# Docking a two-helix minibinder onto a RelE/ParE family toxin

## The chemical problem

The target is a RelE/ParE family toxin from Spartobacteria, part of a type II toxin-antitoxin system, in which an antitoxin normally holds the toxin in check. The site examined here poses a mixed problem. Leucines, a valine and tyrosines (L13, L14, Y17, V18, Y32) form an apolar patch on the target's helices, but charged residues surround it: R7, R19 and R33 are basic, while E10, E21, E22, E29 and D75 are acidic. A binder must cover the patch without setting like charges against each other at its border.

The target sequence is: MHVELLRGAEADLLEVYVRLEEVRPGLGERFYRTLDAAFERLPNYPEMAPVYRGVYRRLVLRPFGFGIFYAIESDRLMVGAILDLRQDPESIERRLSR

The starting binder, a minibinder of 71 residues, is: NLEGATKKEKKEYYKKRSERRRKELHGILKFYGDERRKILNNGKLSEEEAKEKIEEAEEEAQKMLAELRKQ

This is the structural model for those sequences.
């Protein structure tokens, strides 16, 4: 079991990282470290996050208010999105429908 | 090359590949974040010059991401 970031999630991470670094130097780095720690745990507990909608599960990164949206597919944990959970729920659903 | 590999060997290969790709991704994030900070903090740049330099840095980061996807 291994984590794989899809193109959308890579783009999300780039955007979030630089935004947080602009708020405060080192904040994007803390976000990345929190995310990376979650990716080290997920392969051992692929169902640790509850089903959110359809095939997607949502792991909440509590200090940041972000969700890691992933699906389990064979031996892969497919991360499709990394999204701010304070945004409009319809915007989140549109991203997950793509 | 995974031809003839056991299930265990394939699992370890993809795990290590995933970890390596995340490390490379982290480097790309740091590159782009550092470049944006340098540009935005450069008091000698006009708003137009800063915008152009940020677009160039973003294009470079996107090229690095595209190259990572090929691996």
């Amino acid at each position: 079991m291994h984590v794989e970031l899809l193109r959308g999630a890579e783009a999300d991470l780039l955007e979030v990282y630089v935004r947080l670094e602009e708020v405060r130097p080192g904040l994007g780095e803390r976000f990345y470290r929190t995310l990376d720690a979650a990716f080290e745990r997920l392969p051992n507990y692929p169902e640790m996050a509850p089903v959110y909608r359809g095939v997607y599960r949502r792991l909440v990164l509590r200090p940041f208010g972000f969700g890691i949206f992933y699906a389990i597919e064979s031996d892969r944990l497919m991360v499709g999105a990394i999204l701010d959970l304070r945004q409009d729920p319809e915007s989140i659903e549109r991203r997950l429908s793509r | 090359n995974l031809e003839g590999a056991t299930k265990k060997e394939k699992k370890e290969y993809y795990k290590k590949r995933s970890e390596r790709r995340r490390k490379e991704l982290h480097g790309i994030l740091k590159f782009y974040g550092d470049e944006r900070r340098k540009i935005l903090n450069n008091g000698k740049l006009s708003e137009e010059e800063a915008k152009e330099k940020i677009e160039e840095a973003e294009e470079e980061a996107q090229k690095m991401l595209a190259e990572l996807r090929k691996q």

Helix 1 of this binder supplies most of the interface. Its L29 sits on the apolar patch, while R69, on helix 2, reaches the R7 and E10 corner. Each variant below changes the parent sequence, the best design so far, at two positions, and its mutations are kept only if it comes out ahead. No laboratory affinities support what follows: structures and binding outcomes alike are computed.

## The outer edges of the two helices

The first variant combines L40I, late in helix 1, with R69Q on helix 2. Computed binding stays level with the parent sequence. I40 only grazes target E22, where L40 rests against it. R69 forms a salt bridge with E10 but also lies close to the like-charged R7; Q69 instead hydrogen-bonds to E10 and to the backbone of L5. Losing an attraction and a repulsion together may explain the balance.

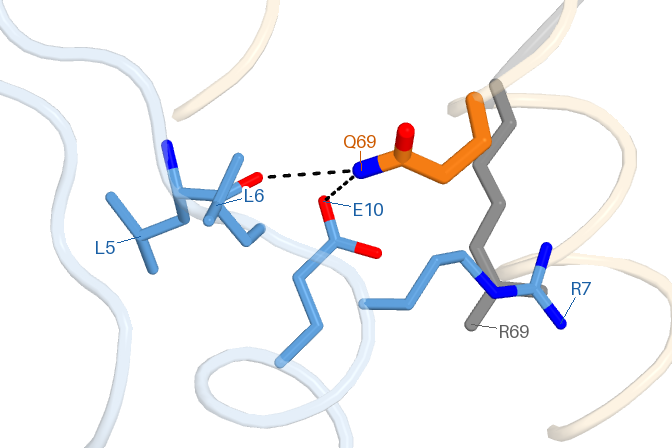
Close-up of R69Q with target residues L5, L6, R7 and E10; the old side chain is gray, the new one orange and the target blue. In every panel, a dashed line is a polar contact in that particular model; some don't hold up in repeat predictions, and the text doesn't count them.

The next variant pairs K30Q, on helix 1, with A57L, on helix 2. It is predicted to bind about as well as the parent sequence. K30 has only marginal contact with target Y17 and E29, whereas Q30 hydrogen-bonds to E29. Position 57 has no lasting contact with the target before or after the change. One added polar contact at the border is perhaps too little to matter.

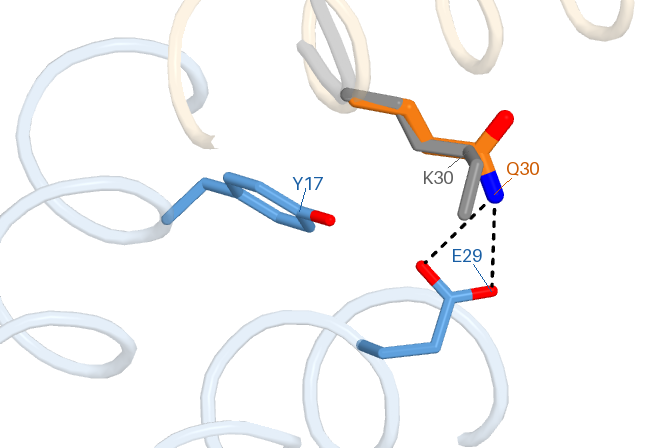
Close-up of K30Q with target residues Y17 and E29.

## The apolar patch

The third variant carries L29N and G33T, both on helix 1. It is predicted to destabilize the complex severely. L29 covers target L13, L14, Y17 and Y32; N29 keeps only Y17, and the binder settles in a different pose. T33, like G33, has slight contact with V18. A likely reason is that asparagine is too polar to replace leucine on an apolar surface.

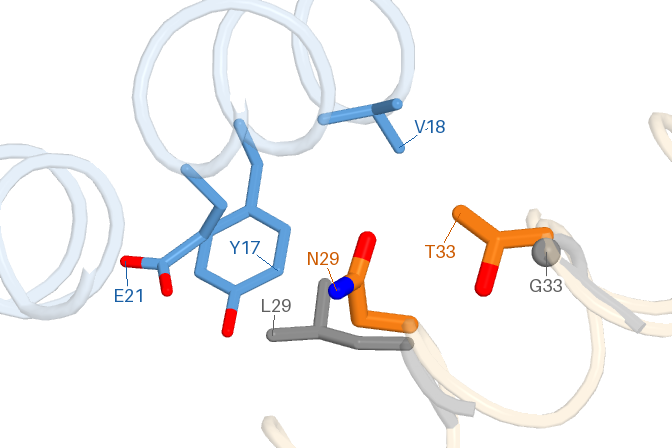
Close-up of L29N and G33T, with the old binder laid onto the new pose, and target residues Y17, V18 and E21.

L29Y and R36Y, also on helix 1, make up the following variant. Computed binding goes down sharply. Y29 still covers all four patch residues and adds a hydrogen bond to the backbone of E10. Y36 lies against E21 and E22, but the salt bridge from R36 to E22 is gone, as is the contact between L25 and L13. The retained contacts at position 29 do not explain so large a loss, and the two mutations cannot be separated.

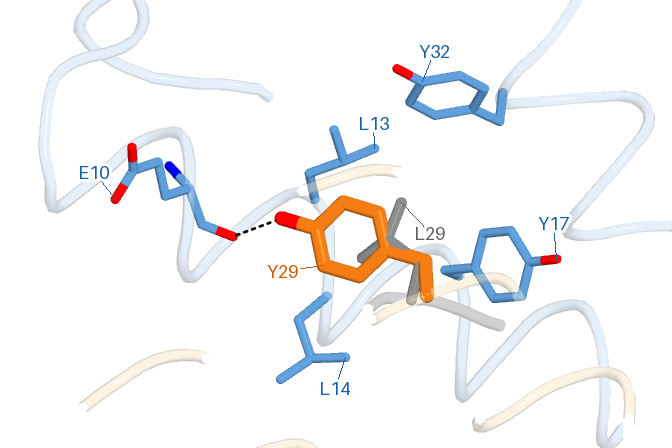
Close-up of L29Y with target residues E10, L13, L14, Y17 and Y32.

## The H2 strand and the ends of the site

Here Y14E, early in helix 1, joins R69H on helix 2. The variant comes out level with the parent sequence in the prediction. E14 still rests against target H2, though it now lies near the like-charged E4. H69 exchanges the salt bridge with E10 for a hydrogen bond and touches L6 and R7. The polar link to E10 survives in another form, which may help offset the new repulsion.

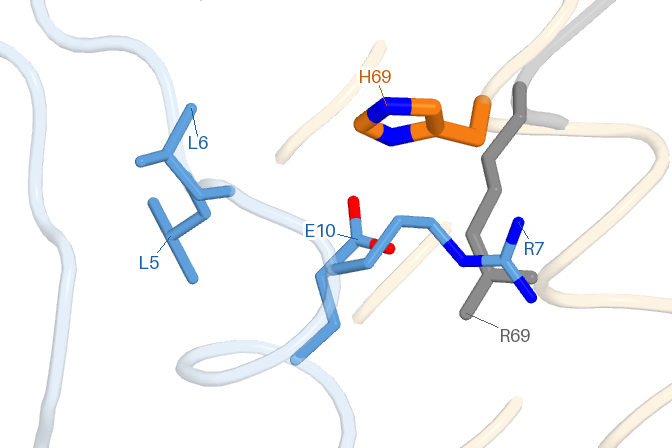
Close-up of R69H with target residues L5, L6, R7 and E10.

R22T and K30N, both on helix 1, come next. This variant is predicted to stabilize the complex, so both mutations are carried forward into the parent sequence. R22 makes a salt bridge with target D36, lies on F39 and bonds through its backbone to target Y32; T22 only skims Y32. N30 keeps the slight contacts of K30. Elsewhere, K11 gains a salt bridge with D75 and R21 gains one with E10. These new charge pairs may outweigh the lost one, but the variant does not show which mutation matters.

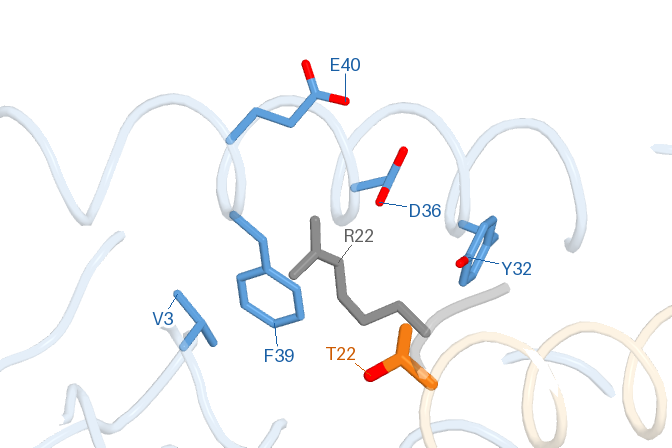
Close-up of R22T with target residues V3, Y32, D36, F39 and E40.

## From E10 and L13 to Y17 and V18

The variant with L25E on helix 1 and R69E on helix 2 is predicted to diminish binding greatly. L25 lies against target E10 and L13. E25 keeps L13 and hydrogen-bonds to target Y32, but it places a negative charge near E10, a probable source of repulsion. E69 hydrogen-bonds to the backbone of R7, while the distant salt bridge from K11 to D75 disappears.

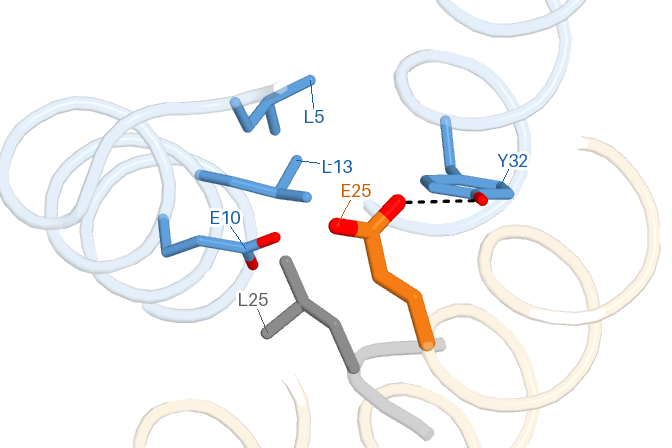
Close-up of L25E with target residues L5, E10, L13 and Y32.

K15V and Y32F, both on helix 1, are tested together next. Computed binding is essentially unchanged. V15 rests against target H2 as K15 does. F32 still covers target Y17 and V18 but leaves E21. The aromatic ring is kept, which suggests that the hydroxyl of the binder's tyrosine contributes little.

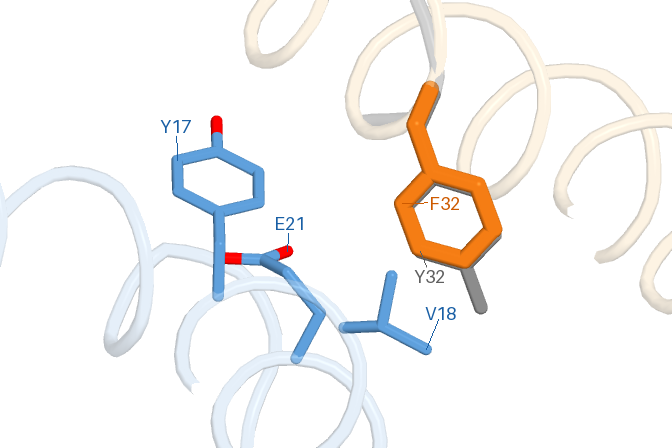
Close-up of Y32F with target residues Y17, V18 and E21.

Another helix 1 pair follows, Y14M with L25H. This variant falls far behind the parent sequence in the prediction. H25 holds on to E10 but loses L13, and M14 has as little contact with H2 as Y14 has. K15 also leaves H2, and L65 leaves A11. Histidine is more polar than leucine and so probably suits L13 less well, though Y14M may share in the loss.

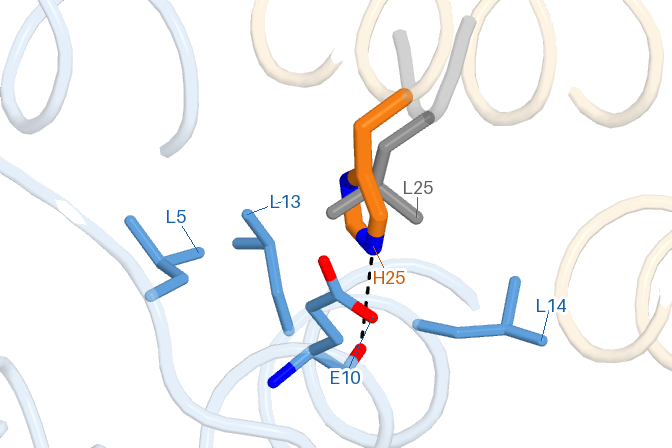
Close-up of L25H with target residues L5, E10, L13 and L14.

## The apolar patch and the R7 corner

L29M is now combined with N30Q, its neighbor on helix 1. The pair is predicted to destabilize the complex by a wide margin. Yet M29 covers the same four patch residues as L29, and Q30 has the same faint contacts as N30. K11 loses its salt bridge with D75 and K15 its contact with H2, but these changes hardly account for the size of the drop.

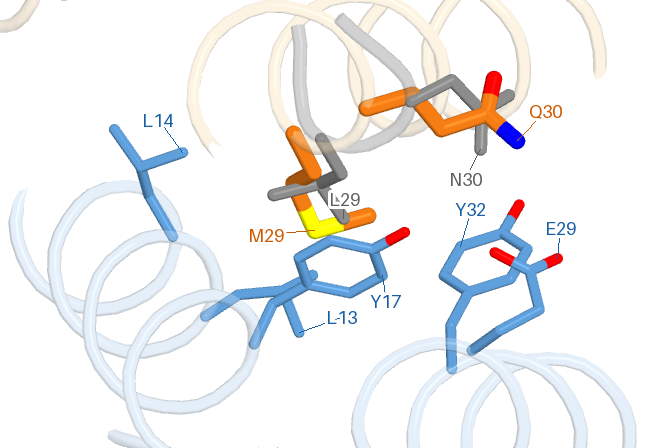
Close-up of L29M and N30Q with target residues L13, L14, Y17, E29 and Y32.

The next variant joins L25P on helix 1 to R69M on helix 2. It comes out clearly behind in the prediction. P25 gives up E10 and L13 for target Y32, and M69 lies on F39 instead of bonding through its backbone to R7. The whole binder also moves on the target. Proline fits poorly within a helix, which may contribute to that movement.

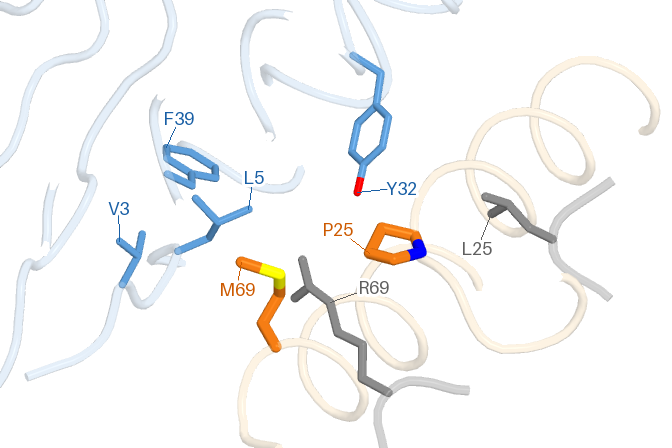
Close-up of R69M and L25P, with the old binder laid onto the new pose, and target residues V3, L5, Y32 and F39.

L29M returns, this time with R69Q on helix 2. The variant is predicted to boost binding, and both mutations enter the parent sequence. M29 keeps the apolar patch covered and gains a backbone hydrogen bond to target Y17. Q69 hydrogen-bonds to E10 and to the backbone of R7, while E58 forms a salt bridge with R19. An uncharged, polar side chain probably suits a corner where R7 and E10 meet, but the gain belongs to the pair.

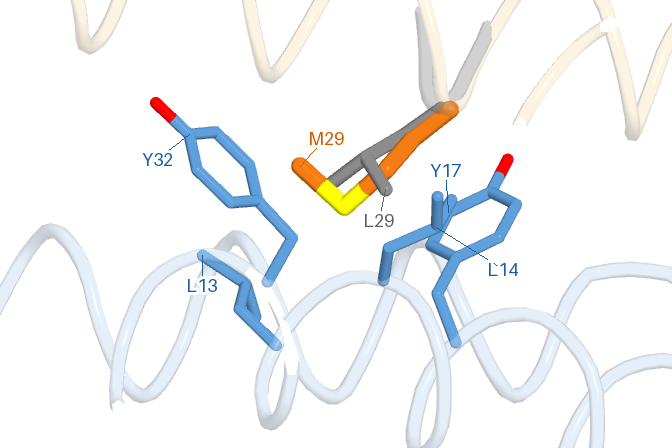
Close-up of L29M with target residues L13, L14, Y17 and Y32.

## The D75 and H2 border and the helix 2 face

K11L and R36A, at opposite ends of helix 1, form the next variant. Computed binding holds steady. L11 still lies against target D75 but loses the salt bridge, and A36 gives up all of R36's contacts with E21 and E22. These border charges may therefore add little, unless the two mutations offset each other.

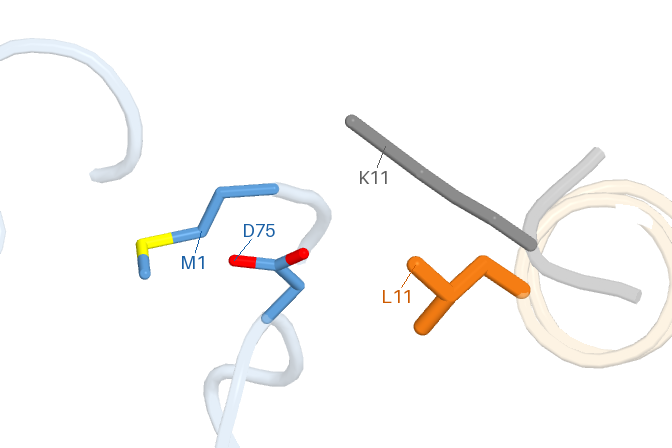
Close-up of K11L with target residues M1 and D75.

K15E, on helix 1, is then paired with Q69V on helix 2. Computed binding falls heavily. E15 no longer touches H2, V69 loses every contact Q69 makes, and the binder is displaced. Valine's side chain cannot hydrogen-bond, so it cannot replace glutamine's links to E10 and R7; how much K15E adds is unclear.

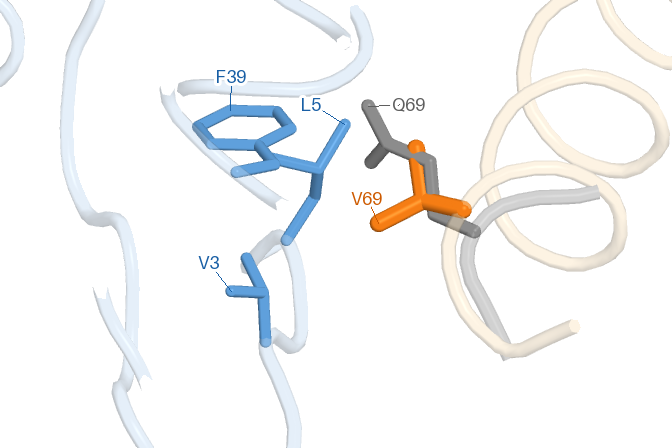
Close-up of Q69V, with the old binder laid onto the new pose, and target residues V3, L5 and F39.

A61V and L65I both lie on helix 2. Together they leave computed binding about where it is. V61 still covers target L14, and I65 still covers E10, A11 and L14. Exchanging one apolar side chain for another of similar character probably preserves this face.

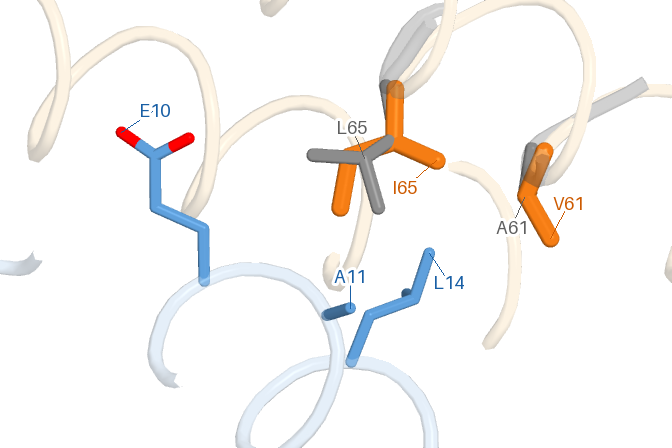
Close-up of L65I and A61V with target residues E10, A11 and L14.

L65I appears again, now with Y32V on helix 1. This variant is predicted to weaken the complex severely. V32 only brushes L14 and V18, losing Y17, and I65 keeps L14 alone. Since L65I is tolerated beside A61V in the same parent sequence, suspicion falls on Y32V, probably because valine lacks the aromatic ring.

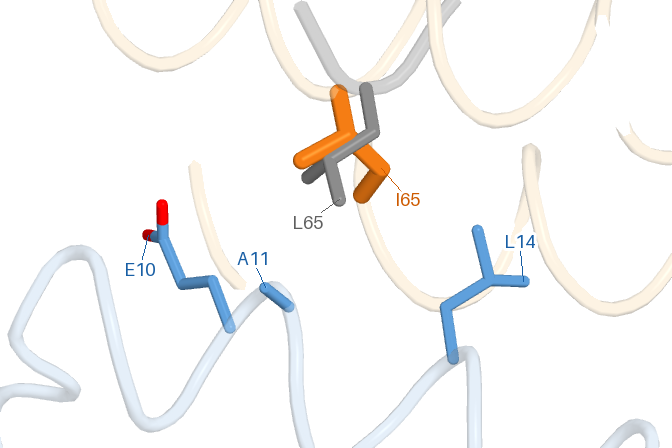
Close-up of L65I with target residues E10, A11 and L14.

## The interface as a whole

The best design in the prediction carries R22T, L29M, K30N and R69Q relative to the start.

Its sequence is: NLEGATKKEKKEYYKKRSERRTKELHGIMNFYGDERRKILNNGKLSEEEAKEKIEEAEEEAQKMLAELQKQ

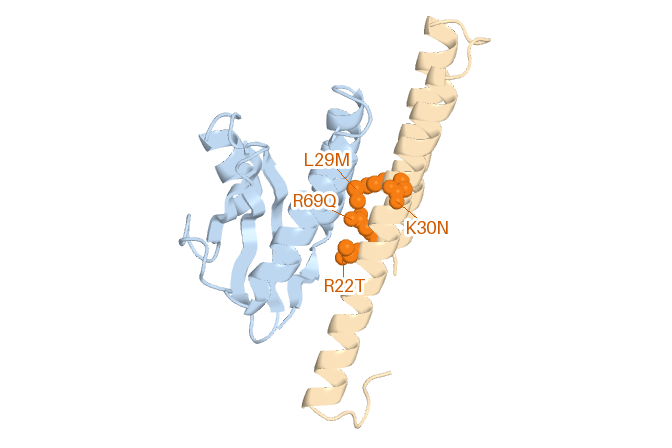
The whole final complex, with the target pale blue, the binder pale orange and the side chains that differ from the start shown as orange spheres.

The predictions favor a binder whose helix 1 covers the target's apolar patch. Position 29 calls for a flexible apolar side chain: leucine and methionine both occur in leading designs, whereas the variants with asparagine or tyrosine fall far behind. Methionine also appears in one poor variant, so its neighbors matter. Position 25 is best left as leucine, since glutamate, histidine and proline all accompany losses, though never alone. Position 32 seems to need an aromatic ring, with or without the hydroxyl.

On helix 2, positions 61 and 65 should stay apolar to cover A11 and L14. Position 69 favors an uncharged or weakly basic side chain that can hydrogen-bond near R7 and E10. Glutamine and histidine hold level or better, while glutamate, methionine and valine appear only in losing variants, each beside another suspect change.

The border is more forgiving. Positions 11 and 36 tolerate the loss of their charges when changed together, and position 15 accepts valine beside Y32F. What to avoid, as far as these predictions reach, is a polar side chain against L13 and L14, an added negative charge near E10, and a proline within helix 1.